Client: The target is the delta subunit of malonate decarboxylase from Acidocella, possibly just one domain of it, and the binder is a nanobody.

Target: MEQFQIRIEPARPAPGGRRLASLGVNASGNLELLVERSLPPGEAVFDIATAATGFRDLWEAVISDLCARLPVGGLHFSINDGGARPDVVGLRLMQGAALMEQPA

Starting design: QVQLVESGGGLVQAGGSLRLSCAASERIDSINAMGWFRQAPGKEREFVAAIVRFGDKTDYADSVKGRFTISRDNNKNTISLQMNSLKPEDTAVYYCAADSGWAVDILSDDYDHWGQGTQVTVSS

A model of the two together, with the target as the first chain:
């Protein structure tokens, strides 16, 4: 198990008003995600706990690519990863951000 | 197959307190989100409070924030709603809900499992 934080600044402010969303399960080969609207609108934070060690650079790449395409400013992502592949990680993060775009 | 049973409803005077309980037939540490909704006669069912499994994060309707507290007890396999400073407008049938699905909007009434409801009546 490895834990680390990735901060993205600047980030485009996430639209919508939802305060909290959750998806996924913490199980082998899966990813569990909690998203909170709790940060200043110009930054996003990703707290990662992962079963796969040594992949911080890959997480940074996936997250940087996501944030270049998607407005996530203001959002705090908490992640429990059981070894999901990078394309699954990207999909789950997009799904979480989409849930937060709904009105409050 | 999740079954939910509410308890703790009743008649109480304004300003009083009640504690609702919801027992689940499956382990609640495998249930993504649980919450409380309420429905007064002639009104639509409305969100009251929710707790998500990841991090035990909670959210509340603005009308109850500061007065109601949702909590969970994994050992007893229950969630509870502590209701303080009750007002006549809190009078409703209170429903426990659970979402065992993969994703949840905790404010929506799209939960996939519901209890039978318990009556709360607040007299002036």
């Amino acid at each position: 198990m490895e834990q680390f934080q990735i901060r993205i600044e600047p980030a485009r402010p996430a639209p919508g008003g939802r305060r909290l969303a959750s998806l996924g399960v913490n199980a082998s080969g899966n990813l569990e995600l909690l998203v909170e609207r709790s940060l200043p609108p110009g930054e996003a934070v990703f707290d990662i706990a992962t079963a796969a060690t040594g992949f911080r650079d890959l997480w940074e790449a996936v997250i940087s690519d996501l944030c270049a395409r998607l407005p996530v400013g203001g959002l705090h992502f908490s992640i429990n990863d059981g070894g999901a592949r990078p394309d699954v990680v990207g999909l789950r993060l997009m799904q979480g951000a989409a849930l937060m775009e709904q009105p409050a | 197959q999740v079954q939910l049973v509410e308890s703790g409803g009743g008649l109480v005077q304004a300003g009083g307190s009640l504690r609702l309980s919801c027992a689940a037939s499956e382990r609640i540490d495998s249930i993504n989100a649980m919450g409380w909704f309420r429905q007064a006669p002639g009104k639509e069912r409305e969100f009251v409070a929710a707790i998500v499994r990841f991090g035990d994060k909670t959210d509340y309707a603005d009308s109850v924030k500061g007065r109601f507290t949702i909590s969970r007890d994994n050992n007893k396999n229950t969630i509870s709603l502590q209701m303080n400073s009750l007002k006549p407008e809190d009078t409703a049938v209170y429903y426990c809900a659970a979402d065992s699905g993969w994703a949840v909007d905790i404010l929506s009434d799209d939960y996939d499992h519901w209890g039978q409801g318990t009556q709360v009546t607040v007299s002036s």

How does the nanobody sit?

Consultant: It has no pose that can be trusted. Every structure and verdict here comes from computation, with no experiment behind it. Positions run sequentially along each chain, rather than following an antibody numbering scheme.

Client: What about V to L at position 52 in the binder's CDR2, with W to L at position 102 in CDR3?

Consultant: That mutant underperforms in silico. Neither design docks convincingly, so contacts cannot explain the drop, and the starting design remains the incumbent.

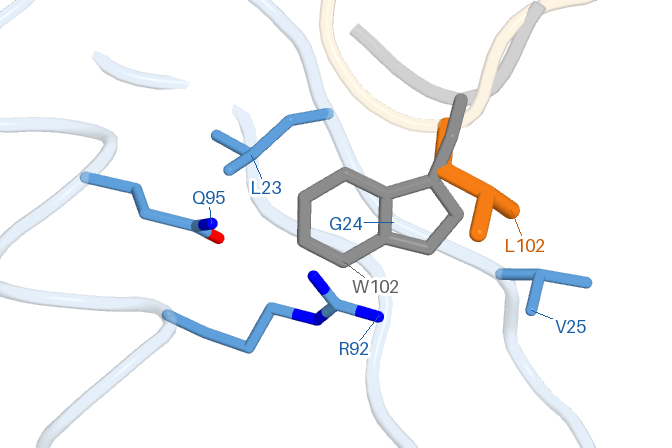
W to L at position 102 near target G24, V25 and R92, with the old side chain gray, the new one orange and target residues blue. Only one of the repeated predictions is pictured each time, with dashes for its possible hydrogen bonds; the text follows the consensus of the predictions, so the two can differ.

Client: And L to I at position 107, in CDR3?

Consultant: Computed binding goes up, making this the incumbent. A credible pose appears, with I107 against target R18. Branching nearer the backbone may help settle the loop, though there is no earlier pose for comparison.

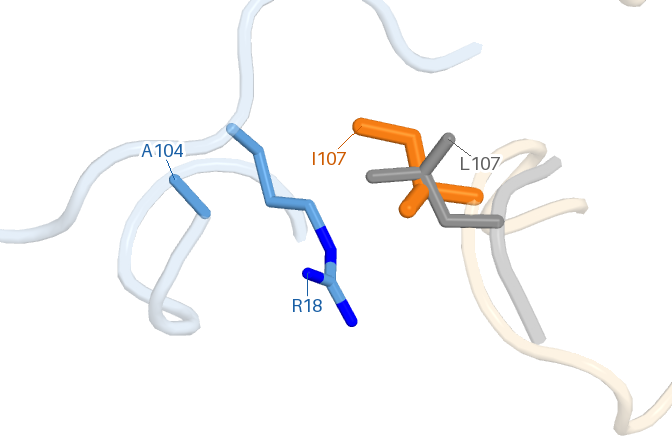
L to I at position 107, with target R18 and A104.

Client: How does T to S at position 58 fare?

Consultant: It is superior by the score and is carried forward. Both side chains at this CDR2 position only graze target L20, so the contacts leave the gain unexplained.

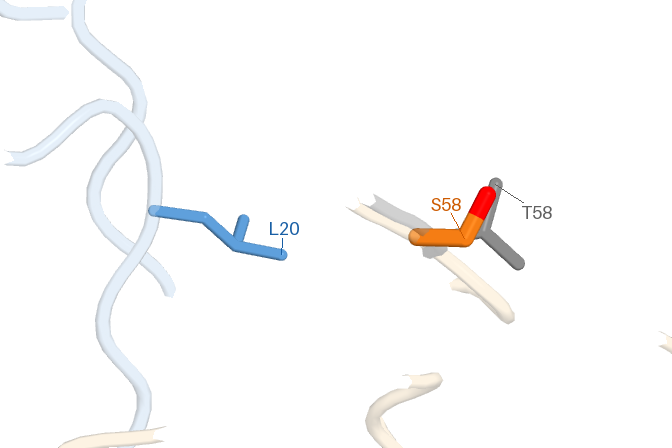
T to S at position 58, beside target L20.

Client: Take R to H at position 53, with D to L at position 105.

Consultant: The mutant is predicted to bind far more weakly. In the incumbent, CDR2's R53 forms a salt bridge with target E32, and CDR3's D105 another with target R18. Mostly neutral histidine and nonpolar leucine are poor substitutes, and the pose becomes unreliable. Either loss could be responsible.

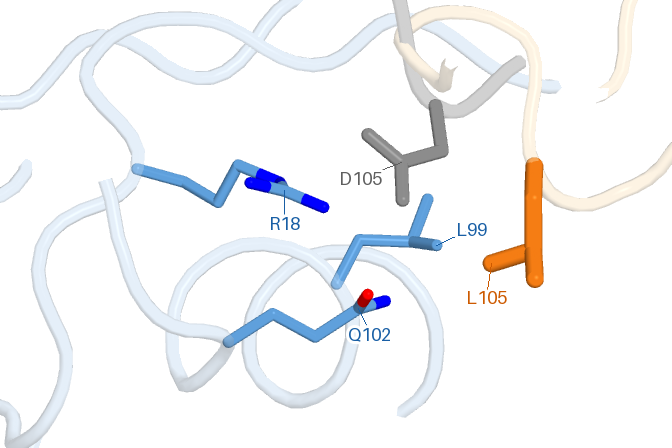
D to L at position 105, overlaid on the earlier pose, with target R18, L99 and Q102.

Client: What does D to I at position 59 do?

Consultant: Computed binding goes down sharply. D59, in CDR2, lies against target R19 and pairs with its charge. Isoleucine offers bulk without charge, and no dependable pose remains, suggesting that the salt bridge helps anchor the binder.

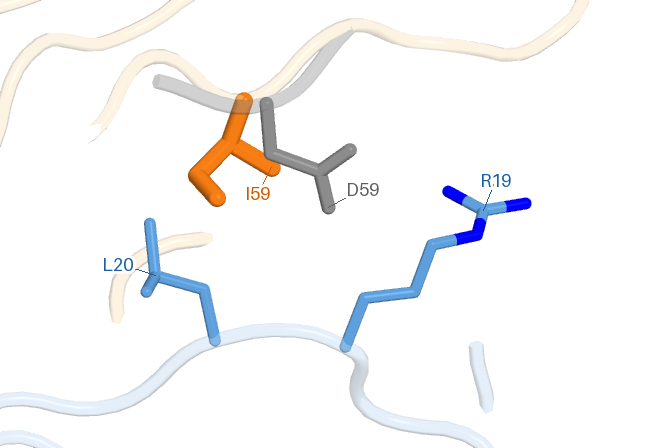
D to I at position 59, overlaid on the earlier pose, with target R19 and L20.

Client: Suppose CDR3 takes A to V at position 103 and I to Y at position 107.

Consultant: The pair outperforms the incumbent in silico and replaces it. A103 only brushed target S22, L23 and L99, whereas the larger valine packs against L23. Y107 keeps the contact with target R18 and adds hydrogen bonds to the backbone of R19 and L20. Binder W102 stops packing against target G24. Both mutations plausibly help, but this mutant cannot divide the credit.

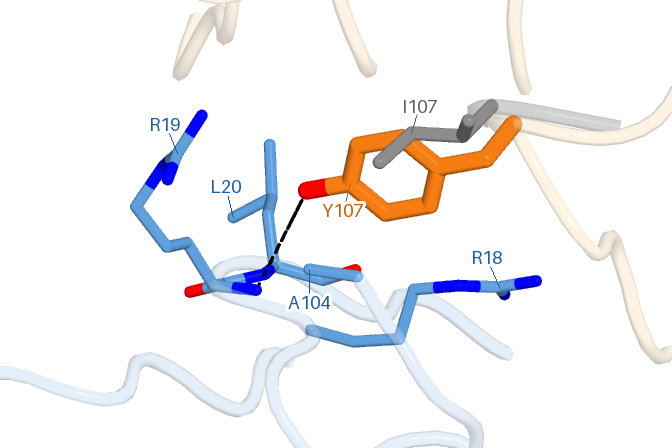
I to Y at position 107, with target R18, R19 and L20.

Client: And K to R at position 57, in CDR2?

Consultant: Computed binding is about level, so K57 stays. Each residue lies across target L20, L34 and E36 and forms a salt bridge with E36. A long chain with a positive tip seems to serve in either form.

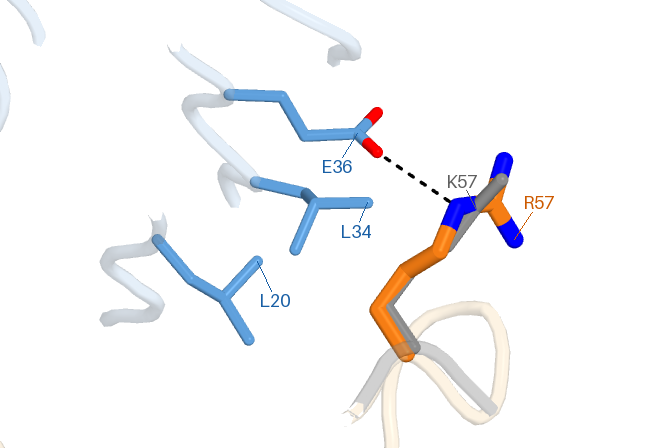
K to R at position 57, with target L20, L34 and E36.

Client: What of K to Y at position 57, with S to T at position 58?

Consultant: That mutant is far inferior by the score. Its pose is uncertain, and tyrosine cannot replace K57's salt bridge to target E36. That is a plausible cause, but position 58, which skims target L20, also reverts to the less favored threonine.

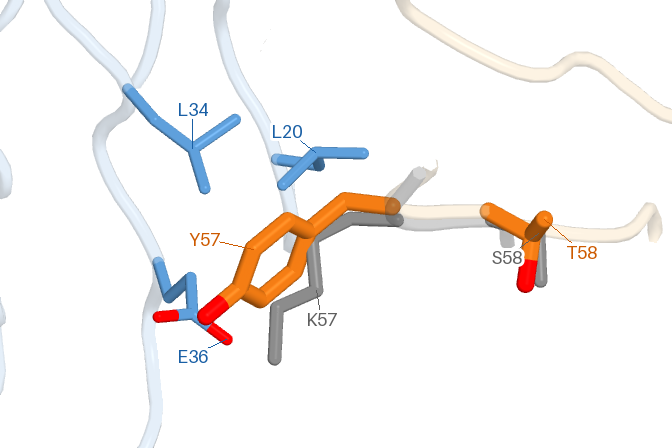
K to Y at position 57 and S to T at position 58, with target L20, L34 and E36.

Client: How about K to R at position 57, with Y to R at position 107?

Consultant: It underperforms badly in silico. R57 keeps lysine's contacts and was neutral alone, which points toward position 107. Arginine there loses tyrosine's backbone hydrogen bonds and scarcely reaches target R18, a like charge, or A104. Binder W102 regains target G24, but binder D59 loses its packing and Y60 its backbone hydrogen bond with target R19.

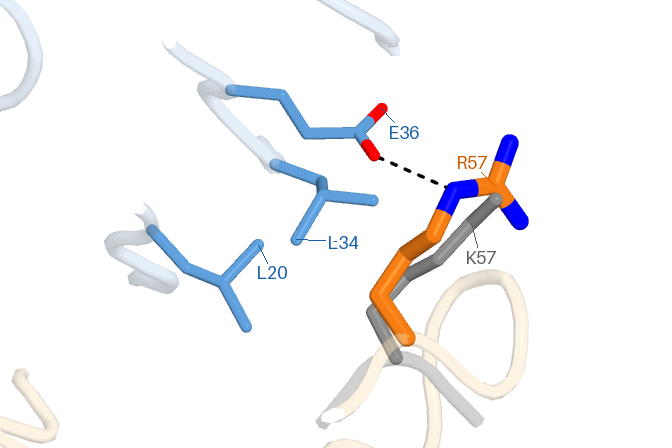
K to R at position 57, with target L20, L34 and E36.

Client: What happens with F to Y at position 54 and W to Q at position 102?

Consultant: The score hardly moves, and the incumbent stands. CDR2's F54 covers target E32, L33, L34, S78, I79 and N80 on the strands; tyrosine loses I79 but hydrogen-bonds to N80's backbone. Q102 keeps the backbone bond to target G24 and the V25 contact, trading tryptophan's packing on N30 and R92 for a hydrogen bond to R92. Both swaps may be tolerated, or their effects may cancel.

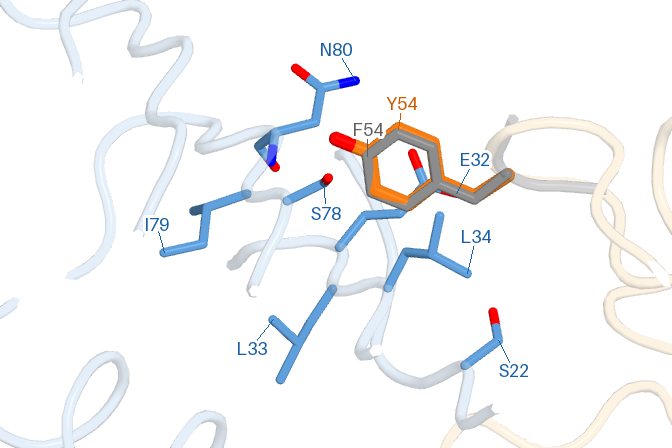
F to Y at position 54, with target E32, L33, L34, S78, I79 and N80.

Client: And Y to T at position 107?

Consultant: Predicted binding is much weaker. Threonine hydrogen-bonds to target R18, and binder W102 again meets target G24, but the ring's packing and the bonds to the target's R19 and L20 backbone vanish. A hydroxyl on so short a side chain apparently cannot reach them.

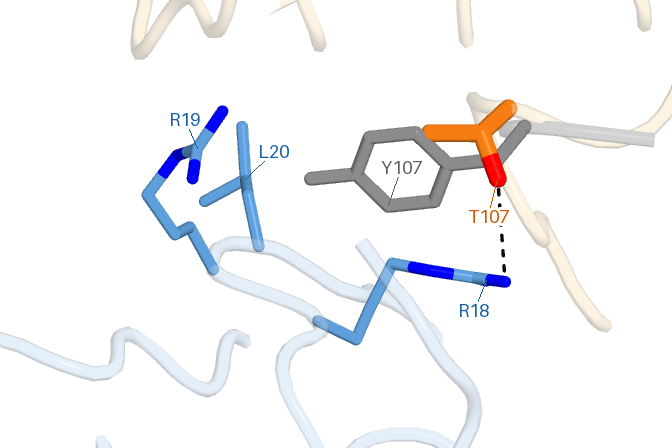
Y to T at position 107, with target R18, R19 and L20.

Client: What about N to Q at position 32, in CDR1?

Consultant: It ties with the incumbent in silico and is not kept. Asparagine grazes target G24; the longer glutamine also grazes V25, without forming a firm contact.

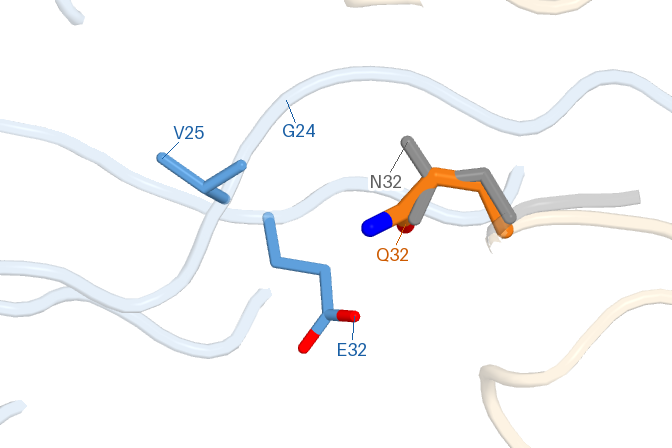
N to Q at position 32, with target G24, V25 and E32.

Client: How does Y to F at position 107 compare?

Consultant: Computed binding drops steeply. The ring still rests on target R18, but the hydrogen bonds to the R19 and L20 backbone disappear. Since only the hydroxyl is removed, those bonds appear central to tyrosine's value.

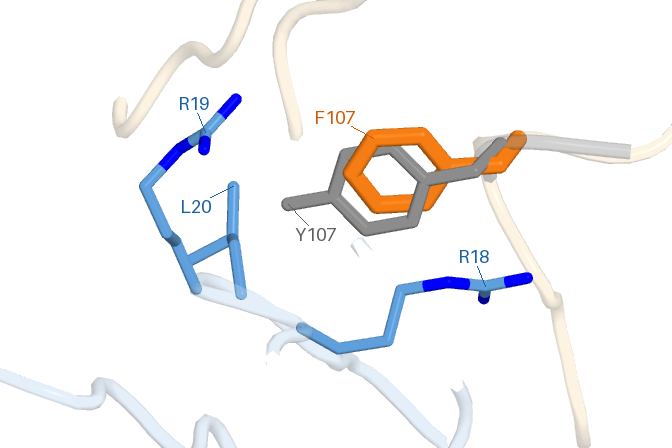
Y to F at position 107, with target R18, R19 and L20.

Client: Consider N to Q at position 32, with W to E at position 102.

Consultant: This mutant is predicted to bind more tightly and becomes the incumbent. E102 keeps the backbone bond to target G24 and exchanges packing on V25, N30 and R92 for a salt bridge with R92, on a helix. Binder Q32 now packs against target S22 and L23 and hydrogen-bonds to S22 and the G24 backbone, which binder R53 also reaches. Glutamine alone was neutral, so the gain seems to need glutamate, possibly because removing the bulky tryptophan lets CDR1 settle closer.

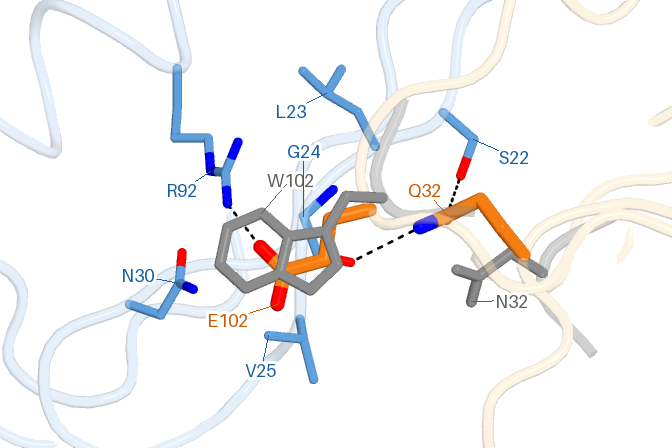
W to E at position 102 and N to Q at position 32, with target S22, L23, G24 and R92.

Client: And K to R at position 57, with Y to D at position 107?

Consultant: It is inferior by a wide margin on the score. R57 still bridges to target E36, though with less packing. D107 gains a salt bridge with target R18 but forfeits the backbone hydrogen bonds, which is the likelier cause. Elsewhere, binder V103 gains target L99 and V104 a backbone bond to target S22, while binder Q32 and D105 lose their packing on S22 and L99, respectively.

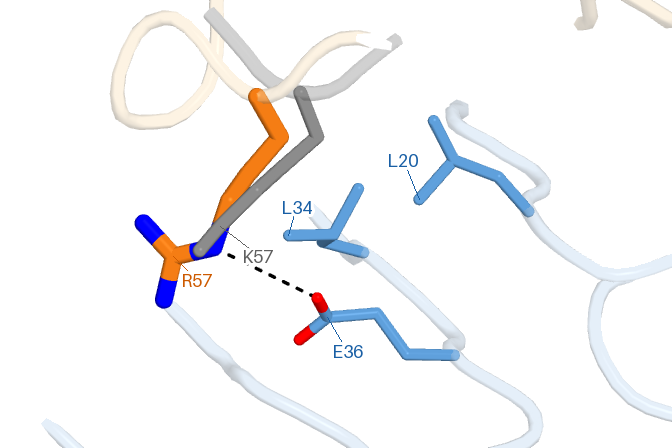
K to R at position 57, with target L20, L34 and E36.

Client: What does D to P at position 59 give?

Consultant: Much weaker predicted binding. Proline still touches target L20 but abandons R19, salt bridge included. Binder Y60 loses its backbone bond to R19 and Q32 its hold on target S22, though E102 picks up target V25. As with isoleucine, the missing charge is a likely culprit, and proline may also distort the backbone.

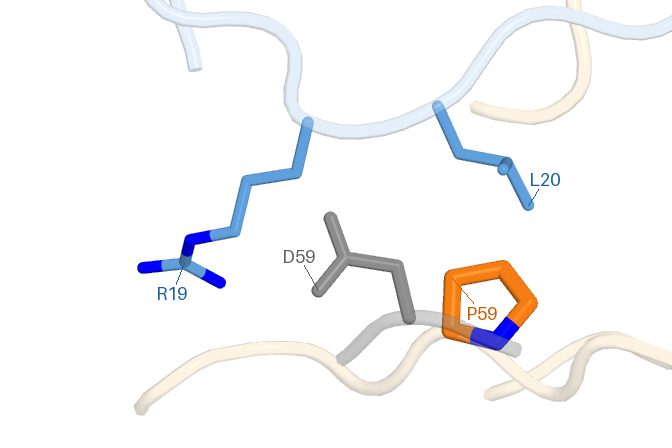
D to P at position 59, with target R19 and L20.

Client: How about V to S at position 52?

Consultant: The mutant underperforms in silico. Valine packs against target L20 and S22, whereas small, polar serine just skims S22 and L34. Binder D105 also slips off target L99. This spot seems to need some nonpolar bulk.

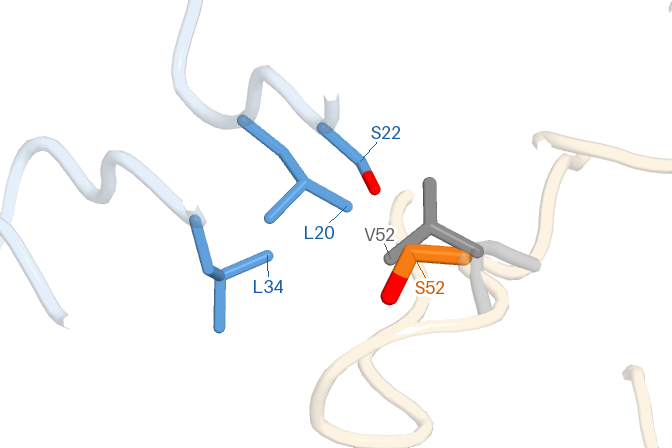
V to S at position 52, with target L20, S22 and L34.

Client: And Y to F at position 107, now with Q32 and E102 in the binder?

Consultant: Computed binding again falls a long way. The ring stays on target R18 without the backbone hydrogen bonds, and binder Q32 loses its grip on target S22 and L23. The hydroxyl appears to matter in both backgrounds.

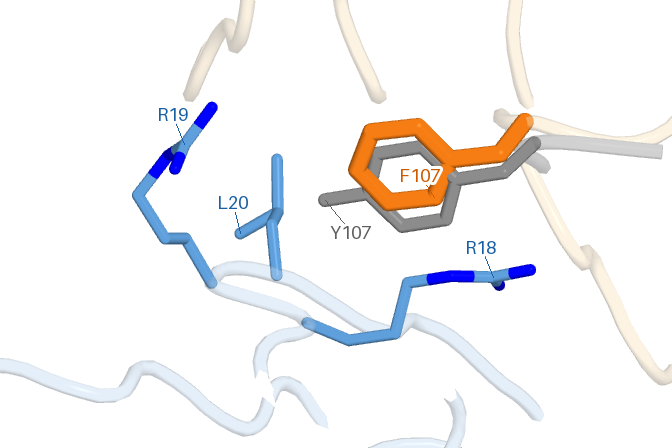
Y to F at position 107, with target R18, R19 and L20.

Client: What about S to Y at position 58?

Consultant: It is predicted to bind more weakly. Despite its size, tyrosine only grazes target L20, as serine does, while binder F54 loses target I79 and binder D59 loses L20. The ring may disturb CDR2 without gaining anything.

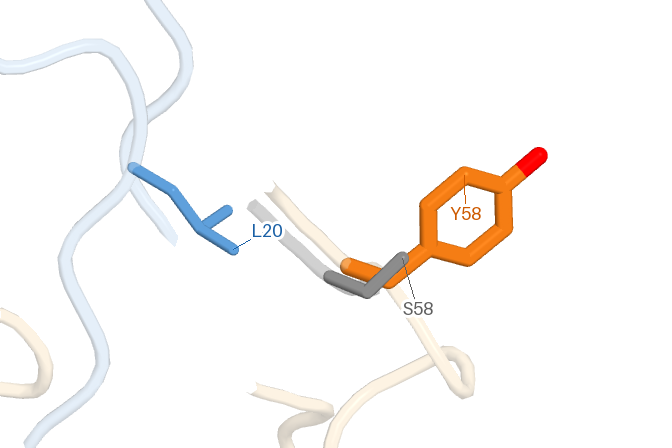
S to Y at position 58, beside target L20.

Client: Which design comes out on top?

Consultant: The incumbent carrying Q32, S58, E102, V103 and Y107. It far outperforms the start in silico and has a confidently modelled interface, though real binding is unknown.

Final design: QVQLVESGGGLVQAGGSLRLSCAASERIDSIQAMGWFRQAPGKEREFVAAIVRFGDKSDYADSVKGRFTISRDNNKNTISLQMNSLKPEDTAVYYCAADSGEVVDIYSDDYDHWGQGTQVTVSS

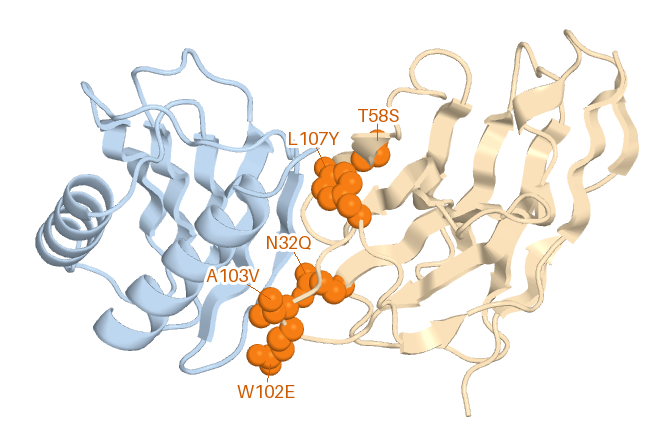
The final complex, with the target pale blue, the binder pale orange and side chains that differ from the start as orange spheres.

Client: So what does this target want from a binder?

Consultant: The predictions favor a grip along target R18 to G24, flanked by complementary charges. Binder position 107 needs tyrosine, with its ring on target R18 and its hydroxyl reaching the neighboring backbone. Acidic binder residues meet the target's arginines: D105 with R18, D59 and framework D62 with R19, and E102 with R92. In the other direction, binder R53 pairs with target E32, and lysine or arginine at 57 with target E36. Of these charges, only position 59's is removed on its own.

Nonpolar packing comes from binder V52 and I106 on target L20, V103 on target L23, and an aromatic ring at 54 across the strands. Binder Q32 adds hydrogen bonds when E102 accompanies it, and position 58 does best as a small serine.

The predictions argue against losing the salt bridges, putting serine at 52 or adding bulk at 58. They also disfavor trading Y107 for a residue that keeps only its ring, only its hydroxyl, or just offers a charge.